Variants of an antibody Fv against a bacterial ArsR family regulator

The target was a bacterial transcriptional regulator of the ArsR family. Its site spanned strands, helices and loops, with hydrophobic side chains lying among polar and charged ones. The binder was an antibody Fv, and residues are numbered sequentially along each chain shown. All structures and binding outcomes described here came from computation, and none was measured.

Target sequence: MTEAINKKDLKQSYKDSPTTAGIYLIANTQTGHKLLASAANAQGVLNRHLFELKFGQHRNKALQQAWNQYGEPAFEFTVLEKVKPDEQNVKAALEKLLETWQQKLRIAHEHSY

Starting design: VH: QVQLQESGPGLVKPSETLSLTCTVSGFPVSDYVLHWVRQAPGKGLEWLGVIRKDGSTNYNTPFTSRLTISVDTSKNQFSLKLSSVTAADTAVYYCARGDVFGLSHWGQGTLVTVSS VL: EIVLTQSPDFQSVTPKEKVTITCRASQSILVYLHWYQQKPDQSPKLLIKVAVVLVSGIPSRFSGSGSGTDFTLTINSLEAEDAATYYCQQNDRFPWTFGQGTKLEIK

Modelled complex:
């Protein structure tokens, strides 16, 4: 599966979705390198990553270099988990979720963007 | 409208080479990670191997000496060759597209019977 | 080689009941475990990726959980069209392997 989010679906989700906090993943399916991160608006941040990579302006040099080398189809963009809608301390919840997902995925430093 | 479709002979004689082609539409074969999977009648799924954009492959252990997966970018196809077949190789063969996080798109499957 | 053992092999279930299928890996595969549904005479269909992420377009009655060696596929409120064989699959390391399958039938 490149069930990387379909690029059309990604844009549609951004326009129609409420802002939600969560953990997201960008994965290079050809090499296994990954970027795992949290955001107050996980879908919106994924949309921003996509646009920045397409325009060659992404601040993460390793990710931009891999994008240029392997091409857009190599990359999967996924929201892994969202904070519960009734959460009282979103920042703390994101920190906890990120630590949990770091353990679940155990991304080696050399395979991290 | 991503589509994958297997083709090839439905009957192969023992000791010969099983040769299948997967014709894809909706994407270039060179852009995605591609797999072959098979299923013997009434049995479970068995992963055979993968080919990547750079041409590198990995094959399931029992098949390392008999299996070749290759890509023909000009025809937008990728293929499977399995040499020295026996009745144990009788199965439905699927081509699939996917990455390390799952096989998202599958062909319809084609039955290959190995029989004298 | 990672062996995936599913349980049960077969289950006959009444509609609207909750169904739980387990998959146990012989070694830790972290969360690199995926679930597929295969209806008779059809190709497998990806349901759940990385143990817990529901694939777009799959009904929300399906969910996945687990990490390490023990994984669960849950179907809340079974529907008639859910009669199928379910497979887990790992791709943490080569060779990639499938579980033996769990066949669900509707009573």
């Amino acid at each position: 599966m490149t069930e990387a989010i379909n690029k059309k679906d990604l844009k549609q989700s951004y326009k129609d979705s409420p802002t939600t906090a969560g953990i997201y993943l960008i994965a290079n399916t050809q090499t296994g390198h990954k970027l795992l991160a949290s955001a107050a608006n996980a879908q919106g941040v994924l949309n921003r990553h996509l646009f920045e990579l397409k325009f060659g302006q992404h601040r993460n040099k390793a990710l931009q270099q891999a994008w240029n080398q392997y091409g857009e189809p190599a990359f999967e963009f996924t929201v892994l988990e969202k904070v519960k809608p009734d959460e009282q301390n979103v920042k703390a919840a994101l920190e906890k979720l990120l630590e949990t997902w770091q353990q679940k995925l155990r991304i080696a430093h050399e395979h991290s963007y | 409208q991503v589509q994958l479709q297997e083709s090839g002979p439905g009957l192969v004689k023992p000791s010969e080479t099983l040769s299948l082609t997967c014709t894809v539409s909706g994407f270039p074969v060179s852009d995605y990670v591609l797999h072959w999977v098979r299923q013997a009648p009434g049995k479970g799924l068995e992963w055979l191997g993968v080919i990547r954009k750079d041409g590198s492959t990995n094959y399931n252990t029992p098949f390392t000496s008999r299996l070749t997966i290759s890509v023909d970018t000009s025809k937008n196809q990728f293929s499977l060759k399995l040499s020295s077949v026996t009745a144990a190789d009788t199965a439905v063969y699927y081509c699939a597209r996917g990455d390390v996080f799952g096989l998202s798109h599958w062909g319809q499957g084609t039955l290959v019977t190995v029989s004298s | 080689e990672i062996v995936l053992t599913q349980s049960p092999d077969f289950q006959s279930v009444t509609p609207k009941e909750k169904v739980t299928i387990t998959c146990r890996a012989s070694q830790s595969i972290l969360v690199y475990l995926h679930w597929y549904q295969q209806k008779p005479d059809q190709s497998p269909k990806l349901l759940i990726k990385v143990a817990v992420v529901l694939v777009s377009g799959i009904p929300s009655r399906f969910s996945g959980s687990g990490s390490g060696t023990d994984f669960t596929l849950t179907i809340n409120s079974l529907e008639a069209e859910d009669a199928a064989t379910y497979y887990c699959q790992q791709n943490d390391r080569f060779p990639w392997t499938f579980g033996q399958g769990t066949k669900l039938e509707i009573k």

Each mutant was made from the best design so far, the incumbent, and compared with it.

The first mutant carried heavy Ser104Thr, at a CDR-H3 serine that had no consistent contact with the target. It was a far poorer predicted binder than the starting design. No reliable docking arrangement emerged, and the contacts do not explain why.

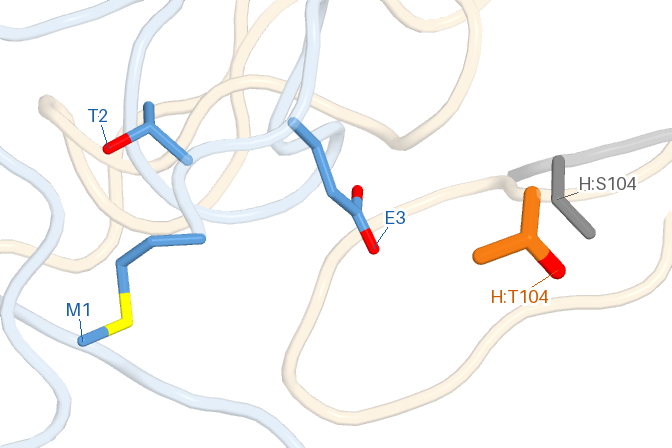
Heavy Ser104Thr is shown with target Met1, Thr2 and Glu3, the old side chain in gray, the new in orange and target residues in blue. In every panel, a dashed line is a polar contact in that particular model; the discussion ignores those that don't recur across predictions.

Light Val53Trp replaced a CDR-L2 valine that rested against target Leu80. The calculation strongly disfavored it. The Fv could no longer be placed with confidence, perhaps because an indole ring could not reproduce the close fit of a small aliphatic group against leucine.

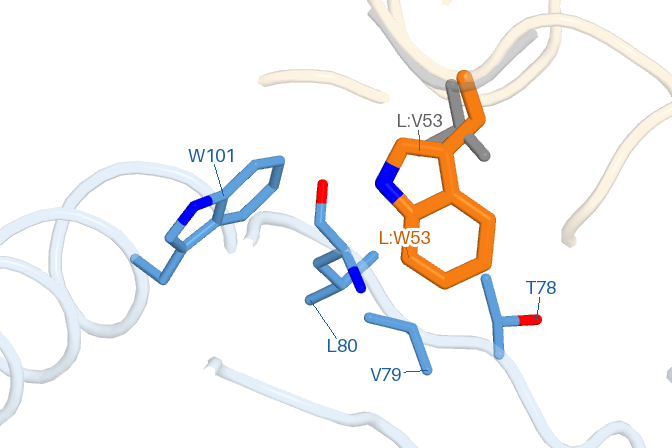
Light Val53Trp is laid onto the incumbent's pose beside target Thr78, Val79, Leu80 and Trp101.

In CDR-L1, light Val31Lys changed a residue that lay against target Lys104 and Leu105. This edit was computed to be highly unfavorable. The binding geometry became uncertain. A long, flexible lysine probably fitted poorly where a compact valine had sat, and its charge near target Lys104 may have added to the cost.

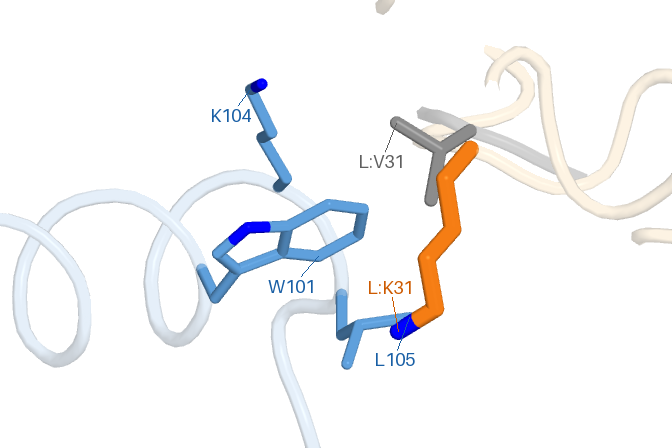
Light Val31Lys is overlaid on the incumbent's pose with target Trp101, Lys104 and Leu105.

Light Val53Ile added a single carbon to the side chain touching target Leu80. The result was a much poorer predicted binder, with no dependable orientation on the target. Since isoleucine retains valine's branching and hydrophobicity, size was the likely difficulty.

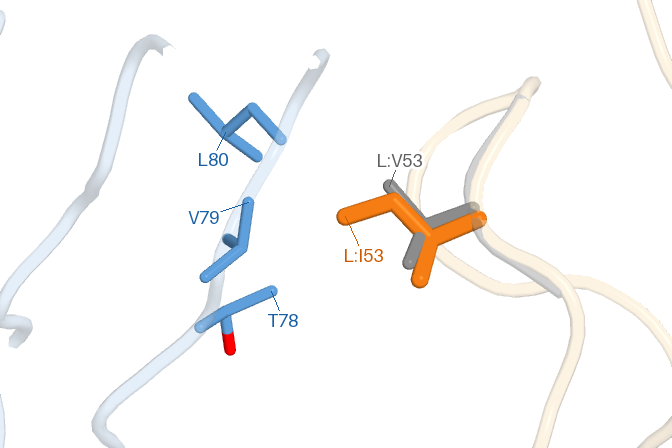
Light Val53Ile is placed on the starting pose near target Thr78, Val79 and Leu80.

Heavy Asp31Lys reversed the charge of a CDR-H1 residue lying against target Pro73. The mutant was strongly favored by the calculation and became the incumbent. The lysine kept the proline contact, and its backbone formed a hydrogen bond to target Gln30. Heavy Val33 now met target Thr29 and Gln30, and heavy Lys53 bonded to the backbone of target Gln69, while heavy Asp99 left target Thr29 and heavy Phe101 left target Ala27. No new salt bridge appeared, so exchanging a short acid for a long basic residue may have helped by letting the heavy loops settle differently.

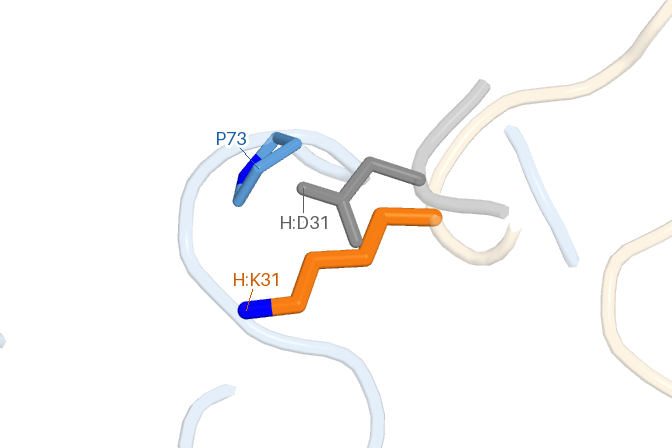
Heavy Asp31Lys is shown with target Pro73.

On this background, light Val31Ile enlarged the valine that had adjoined target Lys104 and Leu105. The calculation disfavored it by a wide margin and gave no trustworthy complex. As both a charged and a hydrophobic replacement had fared badly, limited room was the simplest inference.

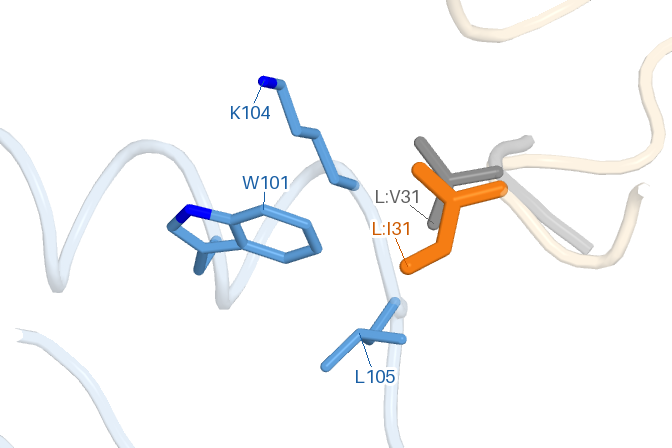
Light Val31Ile is superimposed on the incumbent's pose with target Trp101, Lys104 and Leu105.

Light Val53Ile, at the contact with target Leu80, was then tried in the presence of heavy Lys31. It was again computed to be very unfavorable. The placement of the Fv remained unresolved, suggesting that the heavy-chain edit had not relaxed the constraint here.

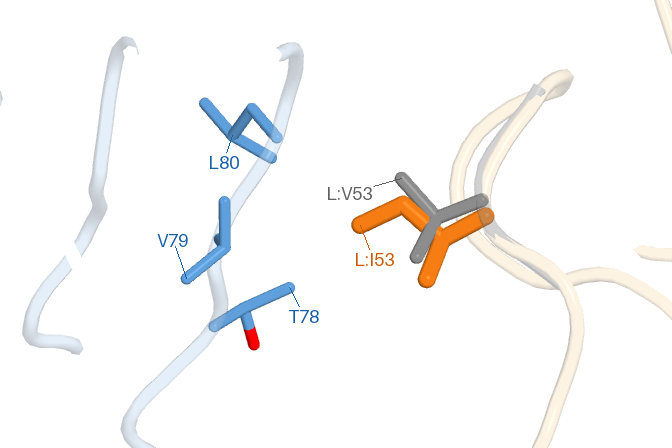
Light Val53Ile is laid onto the pose of the heavy Lys31 design near target Thr78, Val79 and Leu80.

Light Tyr32Met replaced a CDR-L1 tyrosine that leaned on target Leu105 and hydrogen-bonded to its backbone. This mutant was a far poorer predicted binder. Its position on the target was ill defined. Methionine is hydrophobic but has neither a rigid ring nor a hydroxyl, and either loss could have mattered.

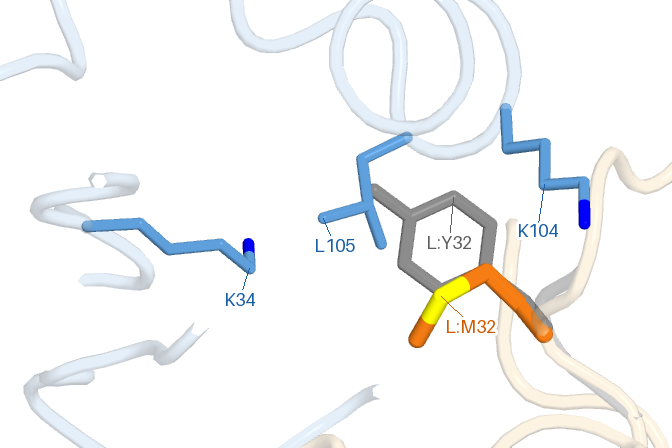
Light Tyr32Met is overlaid on the incumbent's pose with target Lys34, Lys104 and Leu105.

Heavy Lys53Ser shortened a CDR-H2 residue that hydrogen-bonded through its main chain to target Gln30 and also reached the backbone of target Gln69. The edit was computed to be favorable and was carried forward with heavy Lys31. Serine gave up the Gln69 link, kept the main-chain bond and added a side-chain bond to Gln30. A short hydroxyl group plausibly suited this nearby amide, and it costs less to immobilize than a lysine.

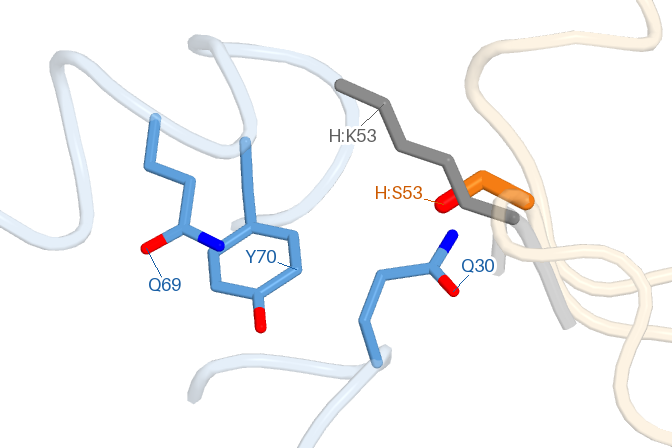
Heavy Lys53Ser appears with target Gln30, Gln69 and Tyr70.

Light Leu30Asp put an acid in place of a CDR-L1 leucine that lay along target Arg106. The calculation heavily disfavored the mutant. Despite the opposite charges, no convincing complex was obtained. Leucine may have been covering the nonpolar part of the arginine, a role that aspartate fills poorly.

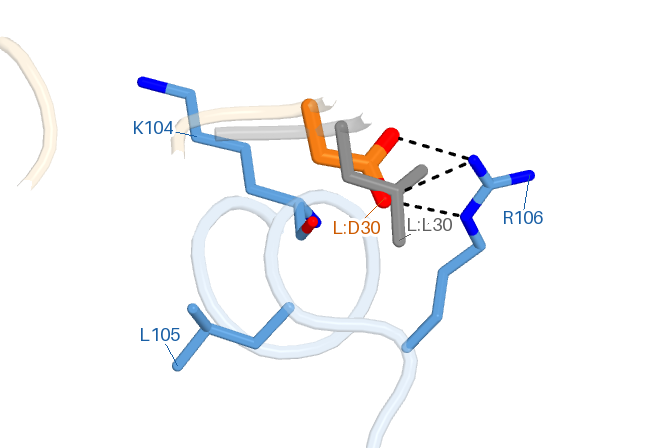
Light Leu30Asp is drawn with target Lys104, Leu105 and Arg106.

Light Tyr32Val set a small branched residue where tyrosine had touched target Leu105 and bonded to its backbone. A much poorer predicted binder resulted. Valine made no lasting contact with the target. Together with the methionine mutant, this suggested that hydrophobicity could not substitute for tyrosine's reach and hydrogen bond.

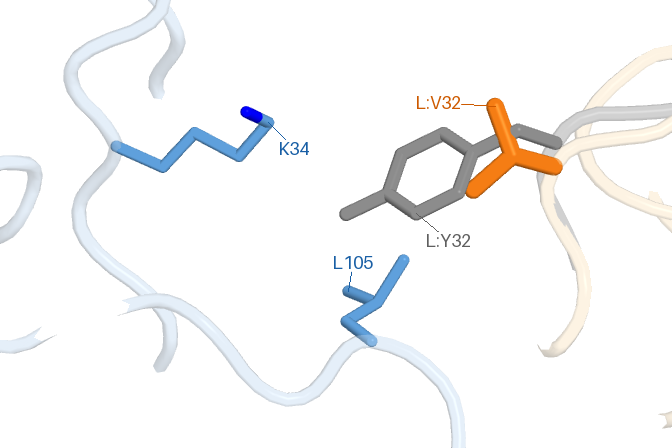
Light Tyr32Val is shown with target Lys34 and Leu105.

In CDR-L2, light Val50Tyr replaced a valine in contact with target Trp101. It was computed to be unfavorable. Tyrosine instead reached target Leu25, Leu80 and Leu105. Heavy Phe101 exchanged target Leu25 and Lys34 for Glu76, and light Lys49 lost its salt bridge to that glutamate. The ring apparently gained its contacts at its neighbors' expense.

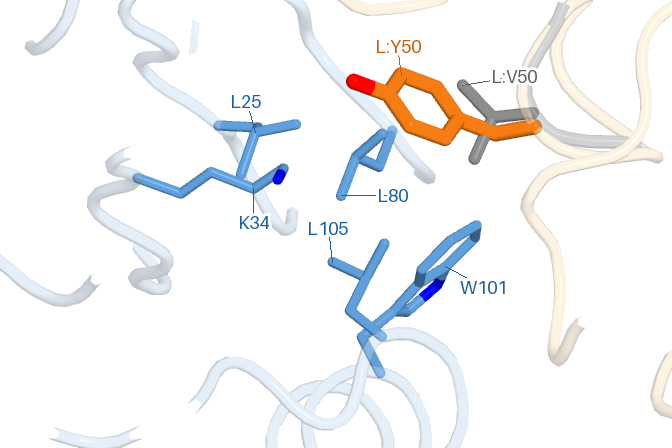
Light Val50Tyr appears among target Leu25, Lys34, Leu80, Trp101 and Leu105.

Light Val50Phe placed a ring without the hydroxyl at the same contact with target Trp101. The calculation disfavored this mutant too. Phenylalanine retained Trp101 and added target Leu25, Leu80 and Leu105, while heavy Phe101 gained target Ala27, Glu76 and Phe77. However, heavy Val100 lost its backbone hydrogen bond to Glu76, and heavy Asp99 also parted from that residue. Both aromatic edits thus seemed to disturb CDR-H3 in ways that extra packing did not repay.

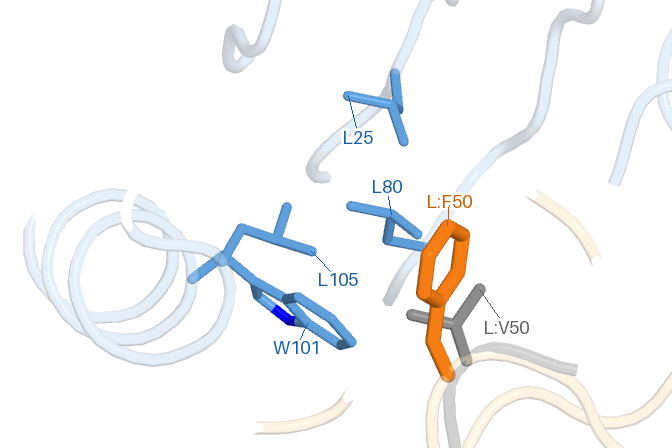
Light Val50Phe is drawn with target Leu25, Leu80, Trp101 and Leu105.

Heavy Arg52Leu changed a CDR-H2 arginine that only grazed target Gln30. The mutant was a far poorer predicted binder and could not be docked reliably. So slight a contact does not account for the loss, although the arginine may have supported the shape of the loop.

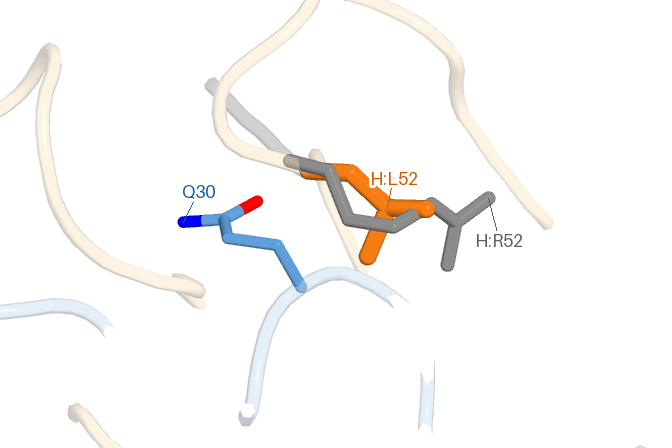
Heavy Arg52Leu is laid onto the incumbent's pose beside target Gln30.

Light Val53Ser made the residue against target Leu80 smaller and polar. This was computed to be highly unfavorable, and it left the binding mode undetermined. With larger and smaller replacements both disfavored, the position appeared to need valine's size as well as its nonpolar surface.

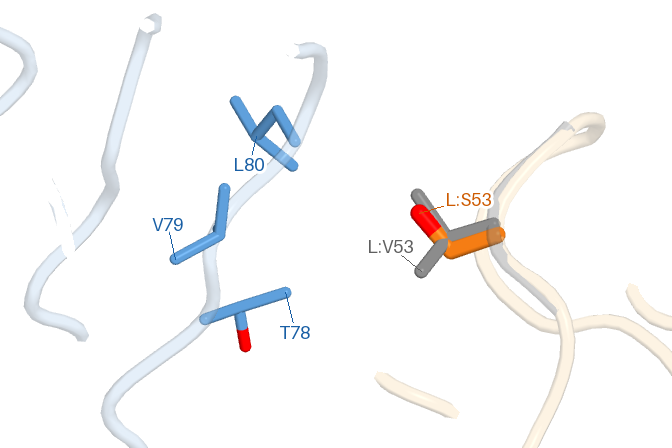
Light Val53Ser is superimposed on the incumbent's pose with target Thr78, Val79 and Leu80.

Heavy Lys31Arg conserved the charge of the residue that touched target Pro73 and bonded through its backbone to target Gln30. Predicted binding was essentially unchanged, and the incumbent kept its lysine. Arginine preserved both contacts and added a hydrogen bond to the backbone of target Tyr70. Either long basic side chain seemed to serve, with no evident return from the extra bond.

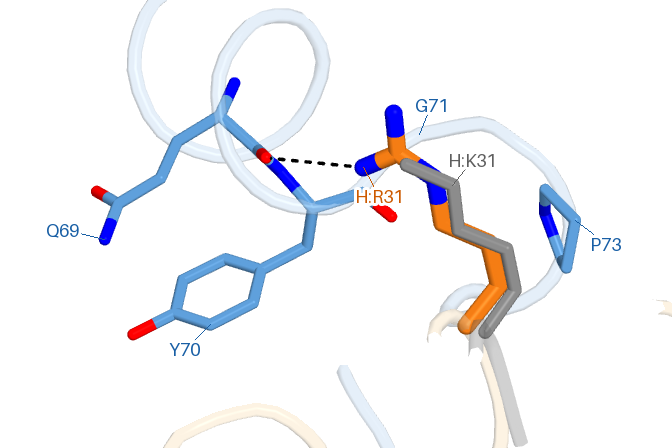
Heavy Lys31Arg is shown with target Gln69, Tyr70, Gly71 and Pro73.

Heavy Asp99Gly removed a CDR-H3 carboxylate that pressed against the similarly charged target Glu76. The mutant was a better predicted binder and became the incumbent. Glycine only brushed target Thr29 and Glu76, but heavy Phe101 gained packing against target Ala27 and Glu76 and a backbone hydrogen bond to the latter. It also left target Lys34, and heavy Val100 ceased to pack against Thr29 and Glu76. Relief of repulsion was the likely benefit, perhaps aided by glycine's backbone freedom.

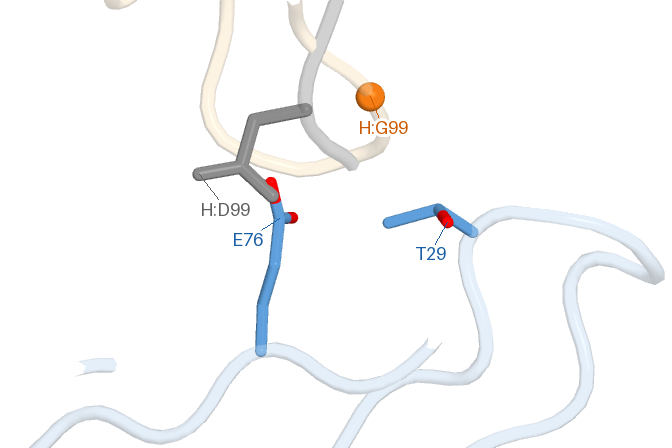
Heavy Asp99Gly appears with target Thr29 and Glu76.

The best design overall combined heavy Asp31Lys, Lys53Ser and Asp99Gly with an unchanged light chain. It was a far better predicted binder than the start, and its interface was modelled with confidence.

Final design: VH: QVQLQESGPGLVKPSETLSLTCTVSGFPVSKYVLHWVRQAPGKGLEWLGVIRSDGSTNYNTPFTSRLTISVDTSKNQFSLKLSSVTAADTAVYYCARGGVFGLSHWGQGTLVTVSS VL: EIVLTQSPDFQSVTPKEKVTITCRASQSILVYLHWYQQKPDQSPKLLIKVAVVLVSGIPSRFSGSGSGTDFTLTINSLEAEDAATYYCQQNDRFPWTFGQGTKLEIK

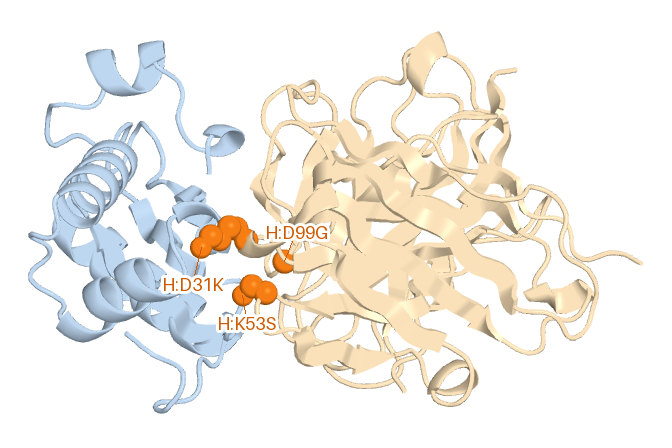
The whole final complex is shown with the target in pale blue, the binder in pale orange and side chains differing from the start as orange spheres.

On the heavy chain, the predictions favored a long basic residue at position 31 beside target Pro73, a small hydrogen-bonding residue at 53 facing target Gln30, and retention of Arg52. Beside target Glu76 they preferred glycine to an acid at heavy 99. Heavy Val100 and Phe101, which were never varied, bonded to that glutamate through their backbones and covered the strand surface around target Ala27.

On the light chain, the predictions favored compact valines at 31, 50 and 53 against the patch formed by target Leu80, Trp101 and Leu105, with leucine at 30 along target Arg106 and tyrosine at 32 reaching the Leu105 backbone. They argued against enlarging those valines, trading nonpolar contacts for polar or charged groups, or giving up the tyrosine. In the models, this target rewarded a close hydrophobic fit, hydrogen bonds to its Gln30 and the absence of negative charge next to its Glu76.